Biochemist: The surface this nanobody covers is a run of strands and adjoining loops on a cupin domain-containing protein from Psychrobacillus, mixing acidic side chains with hydrophobic ones.

The target sequence is MEYELLSPSSGKQMSFFKMIVSPGDGTEDPLMFHGGEECGFMLVGSLRLEIEGEVYFIDEGDSIYFDSSLPHRFTNDGDTNAVAVWTMTHSF

The starting nanobody is DVQLQASGGGSVQAGGSLRLSCVASQNIDSFNYMGWYRQVPGSQRERVALIGSRIILYAGSVEGRFTISRDNAKNSIYLQMNNLKPEDSAVYYCRAKGSGDYWGQGTQVTVSS

How do they meet?

Structural biologist: Numbering each chain sequentially, the binder's CDR2 pairs backbone to backbone with target S63, Y65 and D67, while CDR1 and CDR3 reach target E54. The structures and binding effects here are all computed estimates, untested by experiment. Each variant is compared with the parent, the best design so far.

Biochemist: Binder Y33 rests against target E54 and Y56, and binder L57 against target I64. Does Y33R/L57F impair predicted binding?

Structural biologist: Yes, severely. No reliable complex emerges, so there are no new contacts to read, and this pair alone cannot tell us which mutation is responsible.

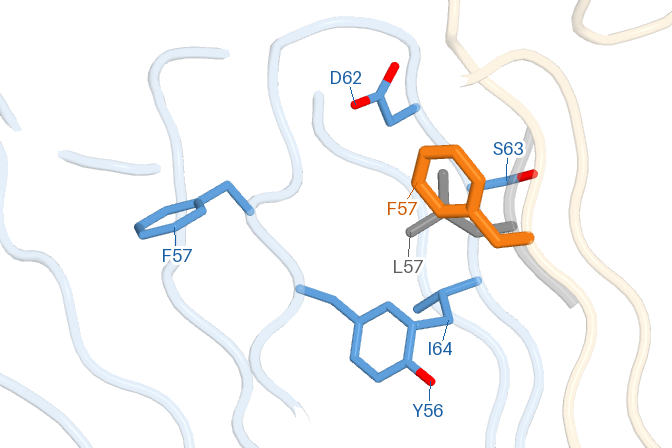
Binder L57F near target Y56 and I64, with the old side chain gray, the new one orange and target residues blue. Here and below, any dashes link polar atoms that lie close in one sampled model; a bond that most other predictions lack is treated as absent in the text.

Biochemist: Binder K97, in CDR3, forms a salt bridge with target E54. Would K97R be worth keeping?

Structural biologist: No, predicted binding declines. Arginine keeps the bridge and lies against E54, but binder N32 loses its hydrogen bond to that glutamate. The larger group may disturb how the two loops share it.

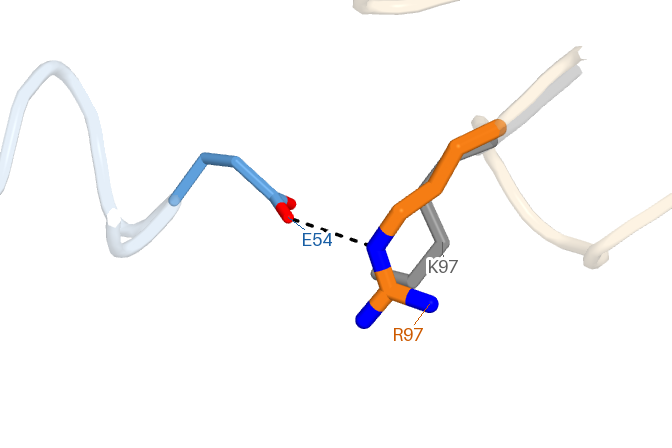
Binder K97R beside target E54.

Biochemist: N32D/L57Y changes that hydrogen-bonding asparagine in CDR1 and the leucine touching target I64. True or false: it would outperform the parent.

Structural biologist: False, it is predicted to do far worse, with no dependable placement on the target. Aspartate could repel target E54 and tyrosine could be too bulky, but their effects aren't separated.

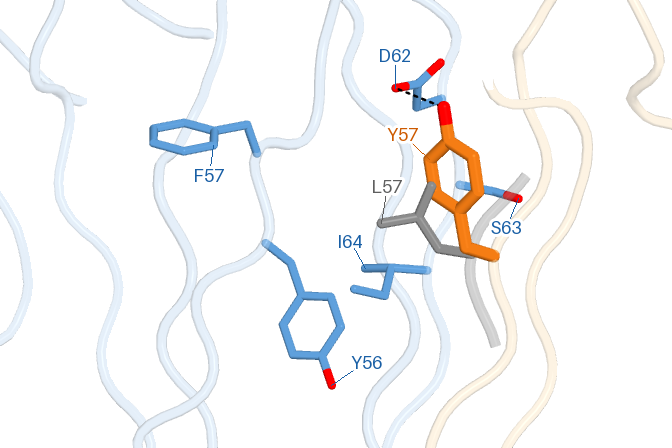
Binder L57Y near target Y56 and I64.

Biochemist: Y33W alone enlarges the ring lying against target E54 and Y56. Tighter or looser?

Structural biologist: Neither; predicted affinity about matches the parent's. Tryptophan keeps both contacts and adds a hydrogen bond to E54, perhaps worth little where water competes for it. Y33 stays.

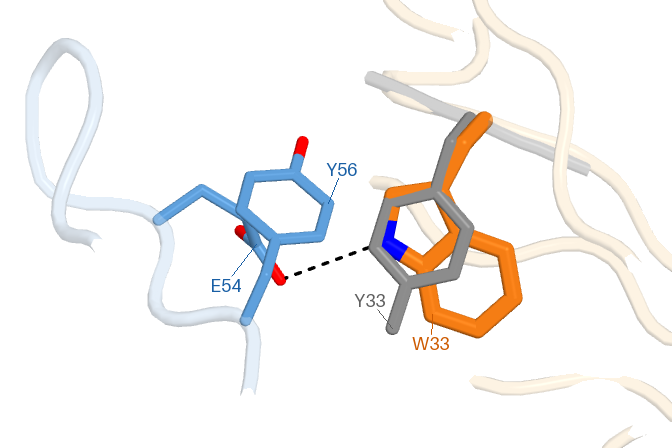
Binder Y33W with target E54 and Y56.

Biochemist: Binder I56 touches target Y65 and pairs with its backbone, while L57 meets target I64. Does I56T/L57E impair binding?

Structural biologist: Yes, the predicted loss is large, and the binder finds no convincing position. Both mutations make CDR2 more polar, which plausibly costs hydrophobic contact along the paired strand.

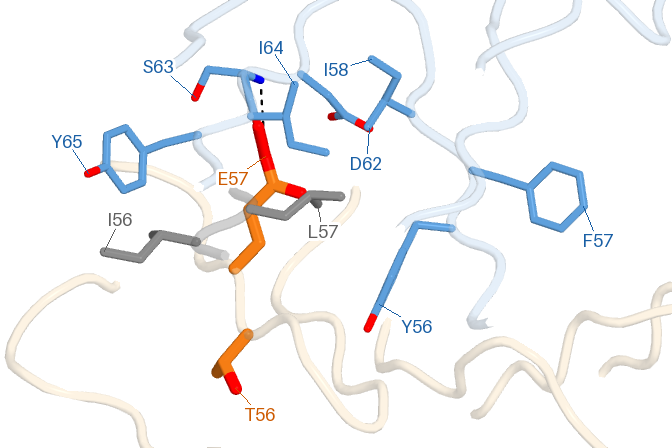
Binder I56T/L57E near target Y56, I64 and Y65.

Biochemist: Would L57F by itself, putting a ring in place of the leucine at target I64, be worth adopting?

Structural biologist: No, predicted binding falls sharply and the docking becomes uncertain. This mutation is therefore enough to account for the Y33R/L57F result. Being hydrophobic evidently isn't sufficient; the ring probably doesn't fit.

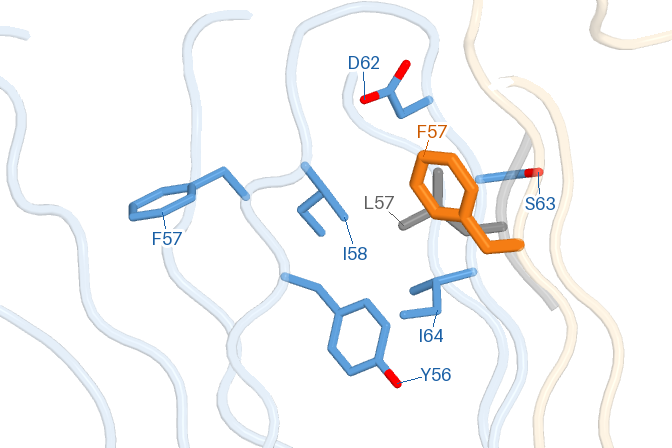
Binder L57F alone, near target Y56, I58 and I64.

Biochemist: Y33V/L57Q replaces the ring against target E54 and Y56 along with the leucine against target I64. True or false: this beats the parent.

Structural biologist: False, it is expected to underperform, though the complex still forms in the model. V33 makes no lasting contact, while Q57 touches I64 and hydrogen-bonds to the backbone of target F57. Losing the ring or burying an amide could each contribute.

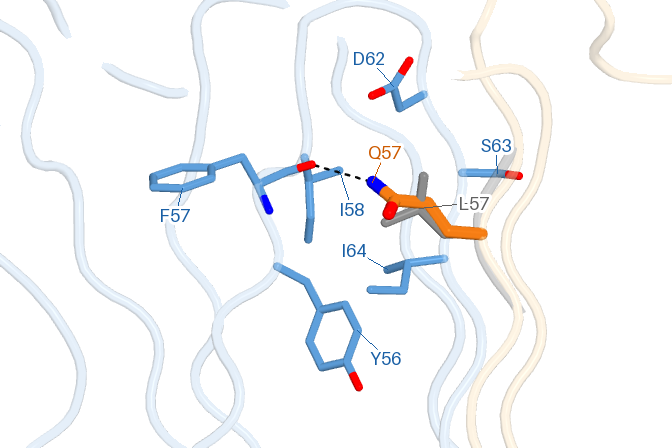
Binder L57Q near target F57 and I64.

Biochemist: Binder R54 pairs with the backbone of target D67 and leans on D67 and L70, and binder K97 bridges to target E54. Is R54H/K97R tighter or looser?

Structural biologist: Much looser by prediction, with no trustworthy arrangement. K97R alone did less harm, so the shorter, mostly neutral histidine probably adds to the loss.

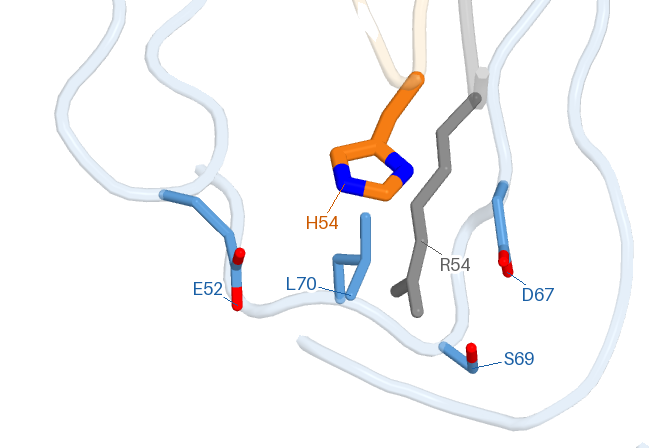
Binder R54H near target E52, D67, S69 and L70.

Biochemist: L57D swaps the leucine touching target I64 for a short acid. Does it impair binding?

Structural biologist: Yes, greatly, according to the prediction, which cannot settle on a complex. A carboxylate would likely be costly to bury beside I64, with the acidic target D62 also nearby.

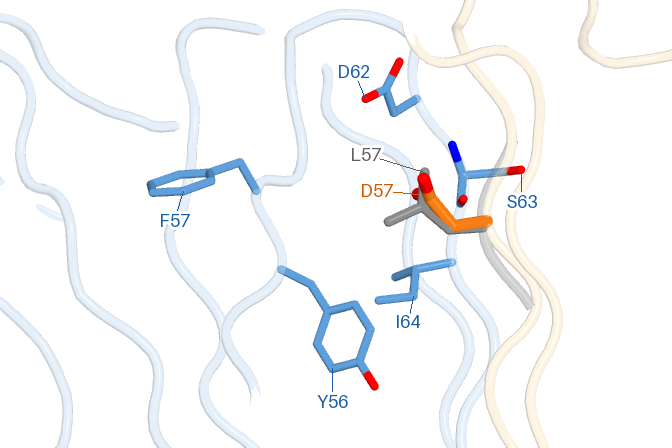
Binder L57D laid onto the parent's pose, near target D62 and I64.

Biochemist: L57I moves the branch point of that same side chain at target I64. Would it be worth keeping?

Structural biologist: Yes, predicted binding improves, and this becomes the parent. I57 touches target Y56 as well as I64, although binder I56 loses its side-chain contact with target Y65. Isoleucine favors strand conformations, and its shape seems to suit this space better.

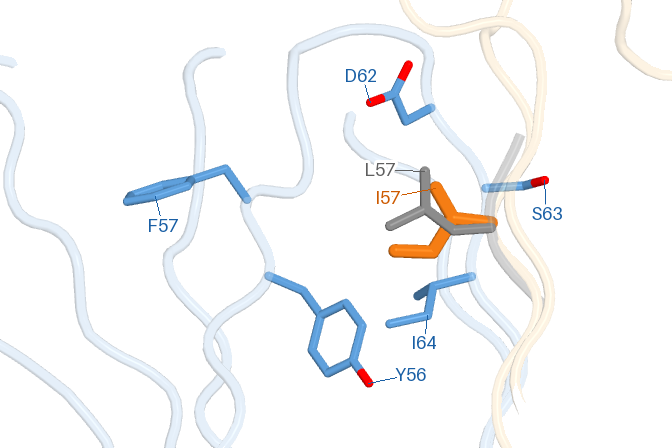
Binder L57I with target Y56 and I64.

Biochemist: Binder I55 nestles among target Y56, I64 and F66. True or false: I55P would outperform the new parent.

Structural biologist: False, it is predicted to fall far short, without a well-defined binding mode. Proline offers less hydrophobic reach and constrains the backbone, so it may distort CDR2 where it pairs with the target.

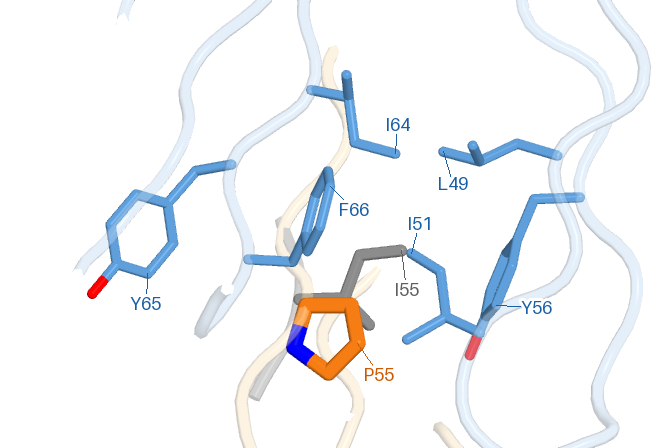
Binder I55P near target Y56, I64 and F66.

Biochemist: Y33F/I57T removes the hydroxyl from the ring at target E54 and Y56, and adds one to the residue touching target Y56 and I64. Tighter or looser?

Structural biologist: Far looser in the prediction, and the placement is unreliable. Threonine keeps the branching but is smaller and polar, making it my suspect, though neither mutation is tried alone.

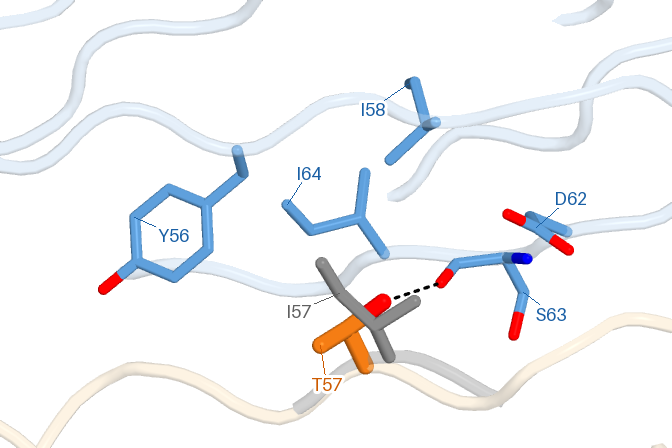
Binder I57T near target Y56 and I64.

Biochemist: Does I55R, replacing the isoleucine among target Y56, I64 and F66, impair binding?

Structural biologist: Yes, heavily; the prediction yields no credible complex. The target has acidic residues nearby, but this spot is hydrophobic and probably cannot house a long, charged side chain.

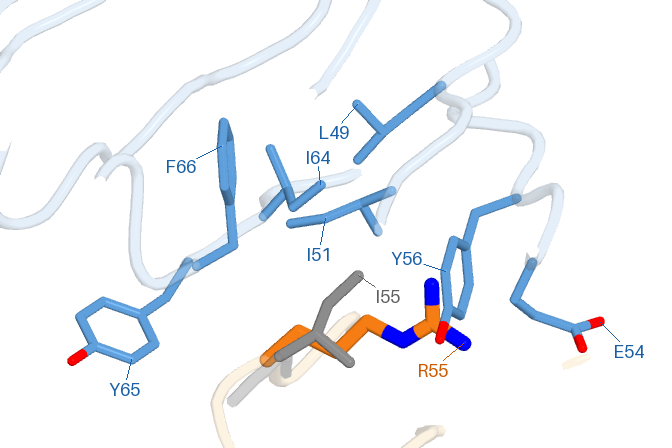
Binder I55R laid onto the parent's pose, near target Y56, I64 and F66.

Biochemist: In this parent, binder R54 has a salt bridge to target D67, besides its backbone pairing and its contacts with D67 and L70. Would R54L be worth adopting?

Structural biologist: No, predicted binding drops steeply. Leucine preserves the pairing and both contacts, but the salt bridge goes, as does the hydrogen bond from binder N32 to target E54. The positive charge seems important, which would also fit the histidine variant.

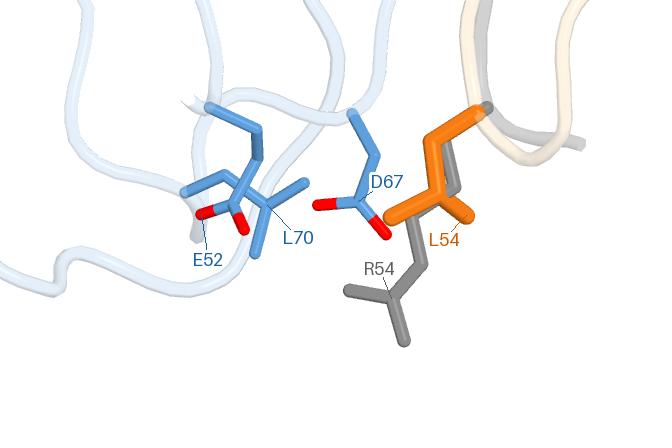
Binder R54L with target E52, D67 and L70.

Biochemist: Binder Y58 pairs with target S63 through its backbone. True or false: Y58F would outperform the parent.

Structural biologist: True, it is predicted to bind better and takes over as parent. F58 makes the same backbone bond, so the contacts don't explain the gain.

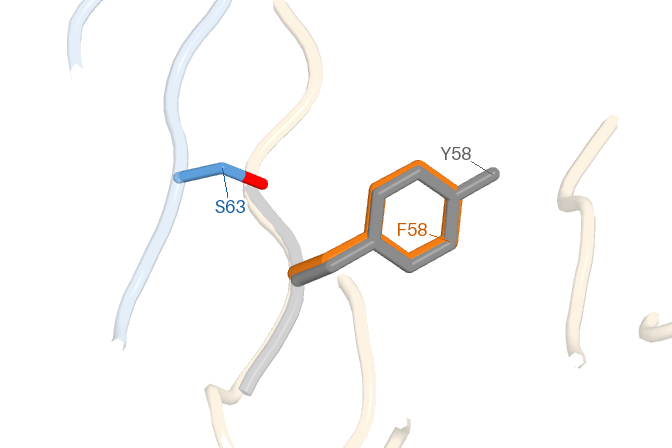
Binder Y58F beside target S63.

Biochemist: Binder N32 hydrogen-bonds to target E54, and binder I56 now only pairs with the backbone of target Y65. Is N32R/I56W tighter or looser?

Structural biologist: Tighter, by prediction, so both mutations are carried forward. R32 lies along target E54 and reaches target E52, making a salt bridge and a hydrogen bond to its backbone. W56 keeps the pairing and covers target S63 and Y65. Elsewhere, binder R54 gains a hydrogen bond to target S69, while binder Y33 loses contact with target E54, and binder I55 with target I64 and F66. Charge complementarity and the broader ring could both help, but neither can be credited separately.

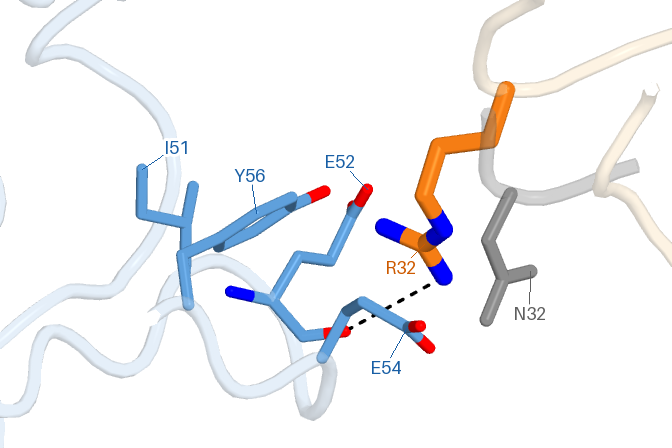
Binder N32R with target E52 and E54.

Biochemist: Does I57R impair binding, in place of the isoleucine touching target Y56 and I64?

Structural biologist: Yes, the predicted damage is large, and no clear docking remains. As with aspartate, charge seems poorly suited to this hydrophobic spot, and arginine brings extra length too.

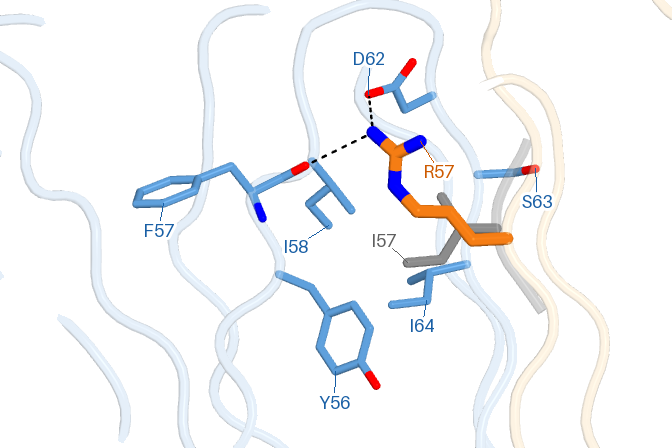
Binder I57R near target Y56, D62 and I64.

Biochemist: Binder A59 only grazes target D62. Would A59P be worth keeping?

Structural biologist: No, predicted binding is far worse. Proline brushes target G61 and D62, and other contacts appear: binder I55 with target F66, binder I57 with target I58, and a backbone bond from binder G60 to target G61. These don't explain the decline, though proline might strain the end of the strand.

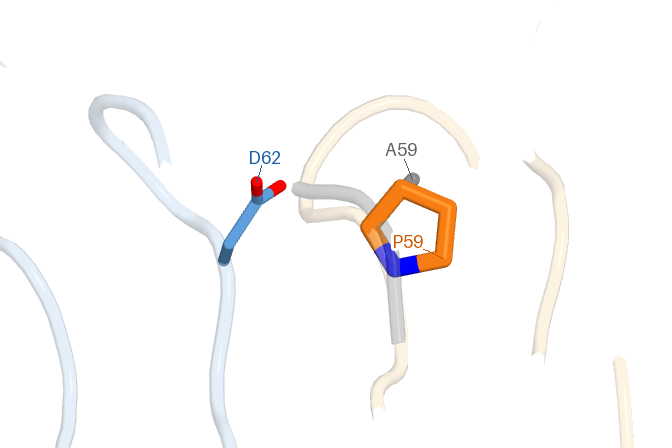
Binder A59P beside target D62.

Biochemist: Which design comes out best overall?

Structural biologist: The one carrying N32R/I56W/L57I/Y58F. It is predicted to bind far better than the starting nanobody, with a confidently modelled interface.

Its sequence is DVQLQASGGGSVQAGGSLRLSCVASQNIDSFRYMGWYRQVPGSQRERVALIGSRIWIFAGSVEGRFTISRDNAKNSIYLQMNNLKPEDSAVYYCRAKGSGDYWGQGTQVTVSS

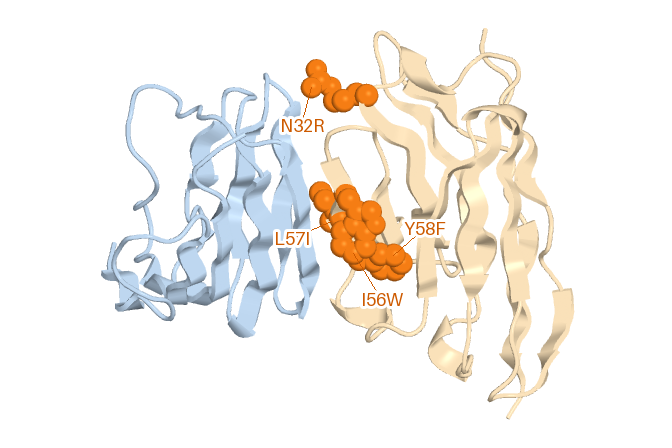
The whole final complex, with the target pale blue, the binder pale orange and side chains that differ from the start as orange spheres.

Biochemist: So what does this target want from a binder?

Structural biologist: The predictions favor a CDR2 strand whose positions 54, 56 and 58 pair with the backbone of target D67, Y65 and S63. Between them, they favor isoleucine at binder 55 and 57, against target Y56 and, for 57, I64. Binder L50 and an aromatic ring at 33, tyrosine or tryptophan, also cover target Y56. Phenylalanine is preferred to tyrosine at binder 58, and tryptophan at 56 is favored together with arginine at 32.

Around that hydrophobic center, the models place positive charges against the target's acids: binder R32 at E52, R47 at D62, R54 at D67 and K97 at E54. They argue against rings or charges at binder 57, arginine at 55, proline at 55 or 59, giving up the arginine at 54, and exchanging the lysine at 97 for arginine.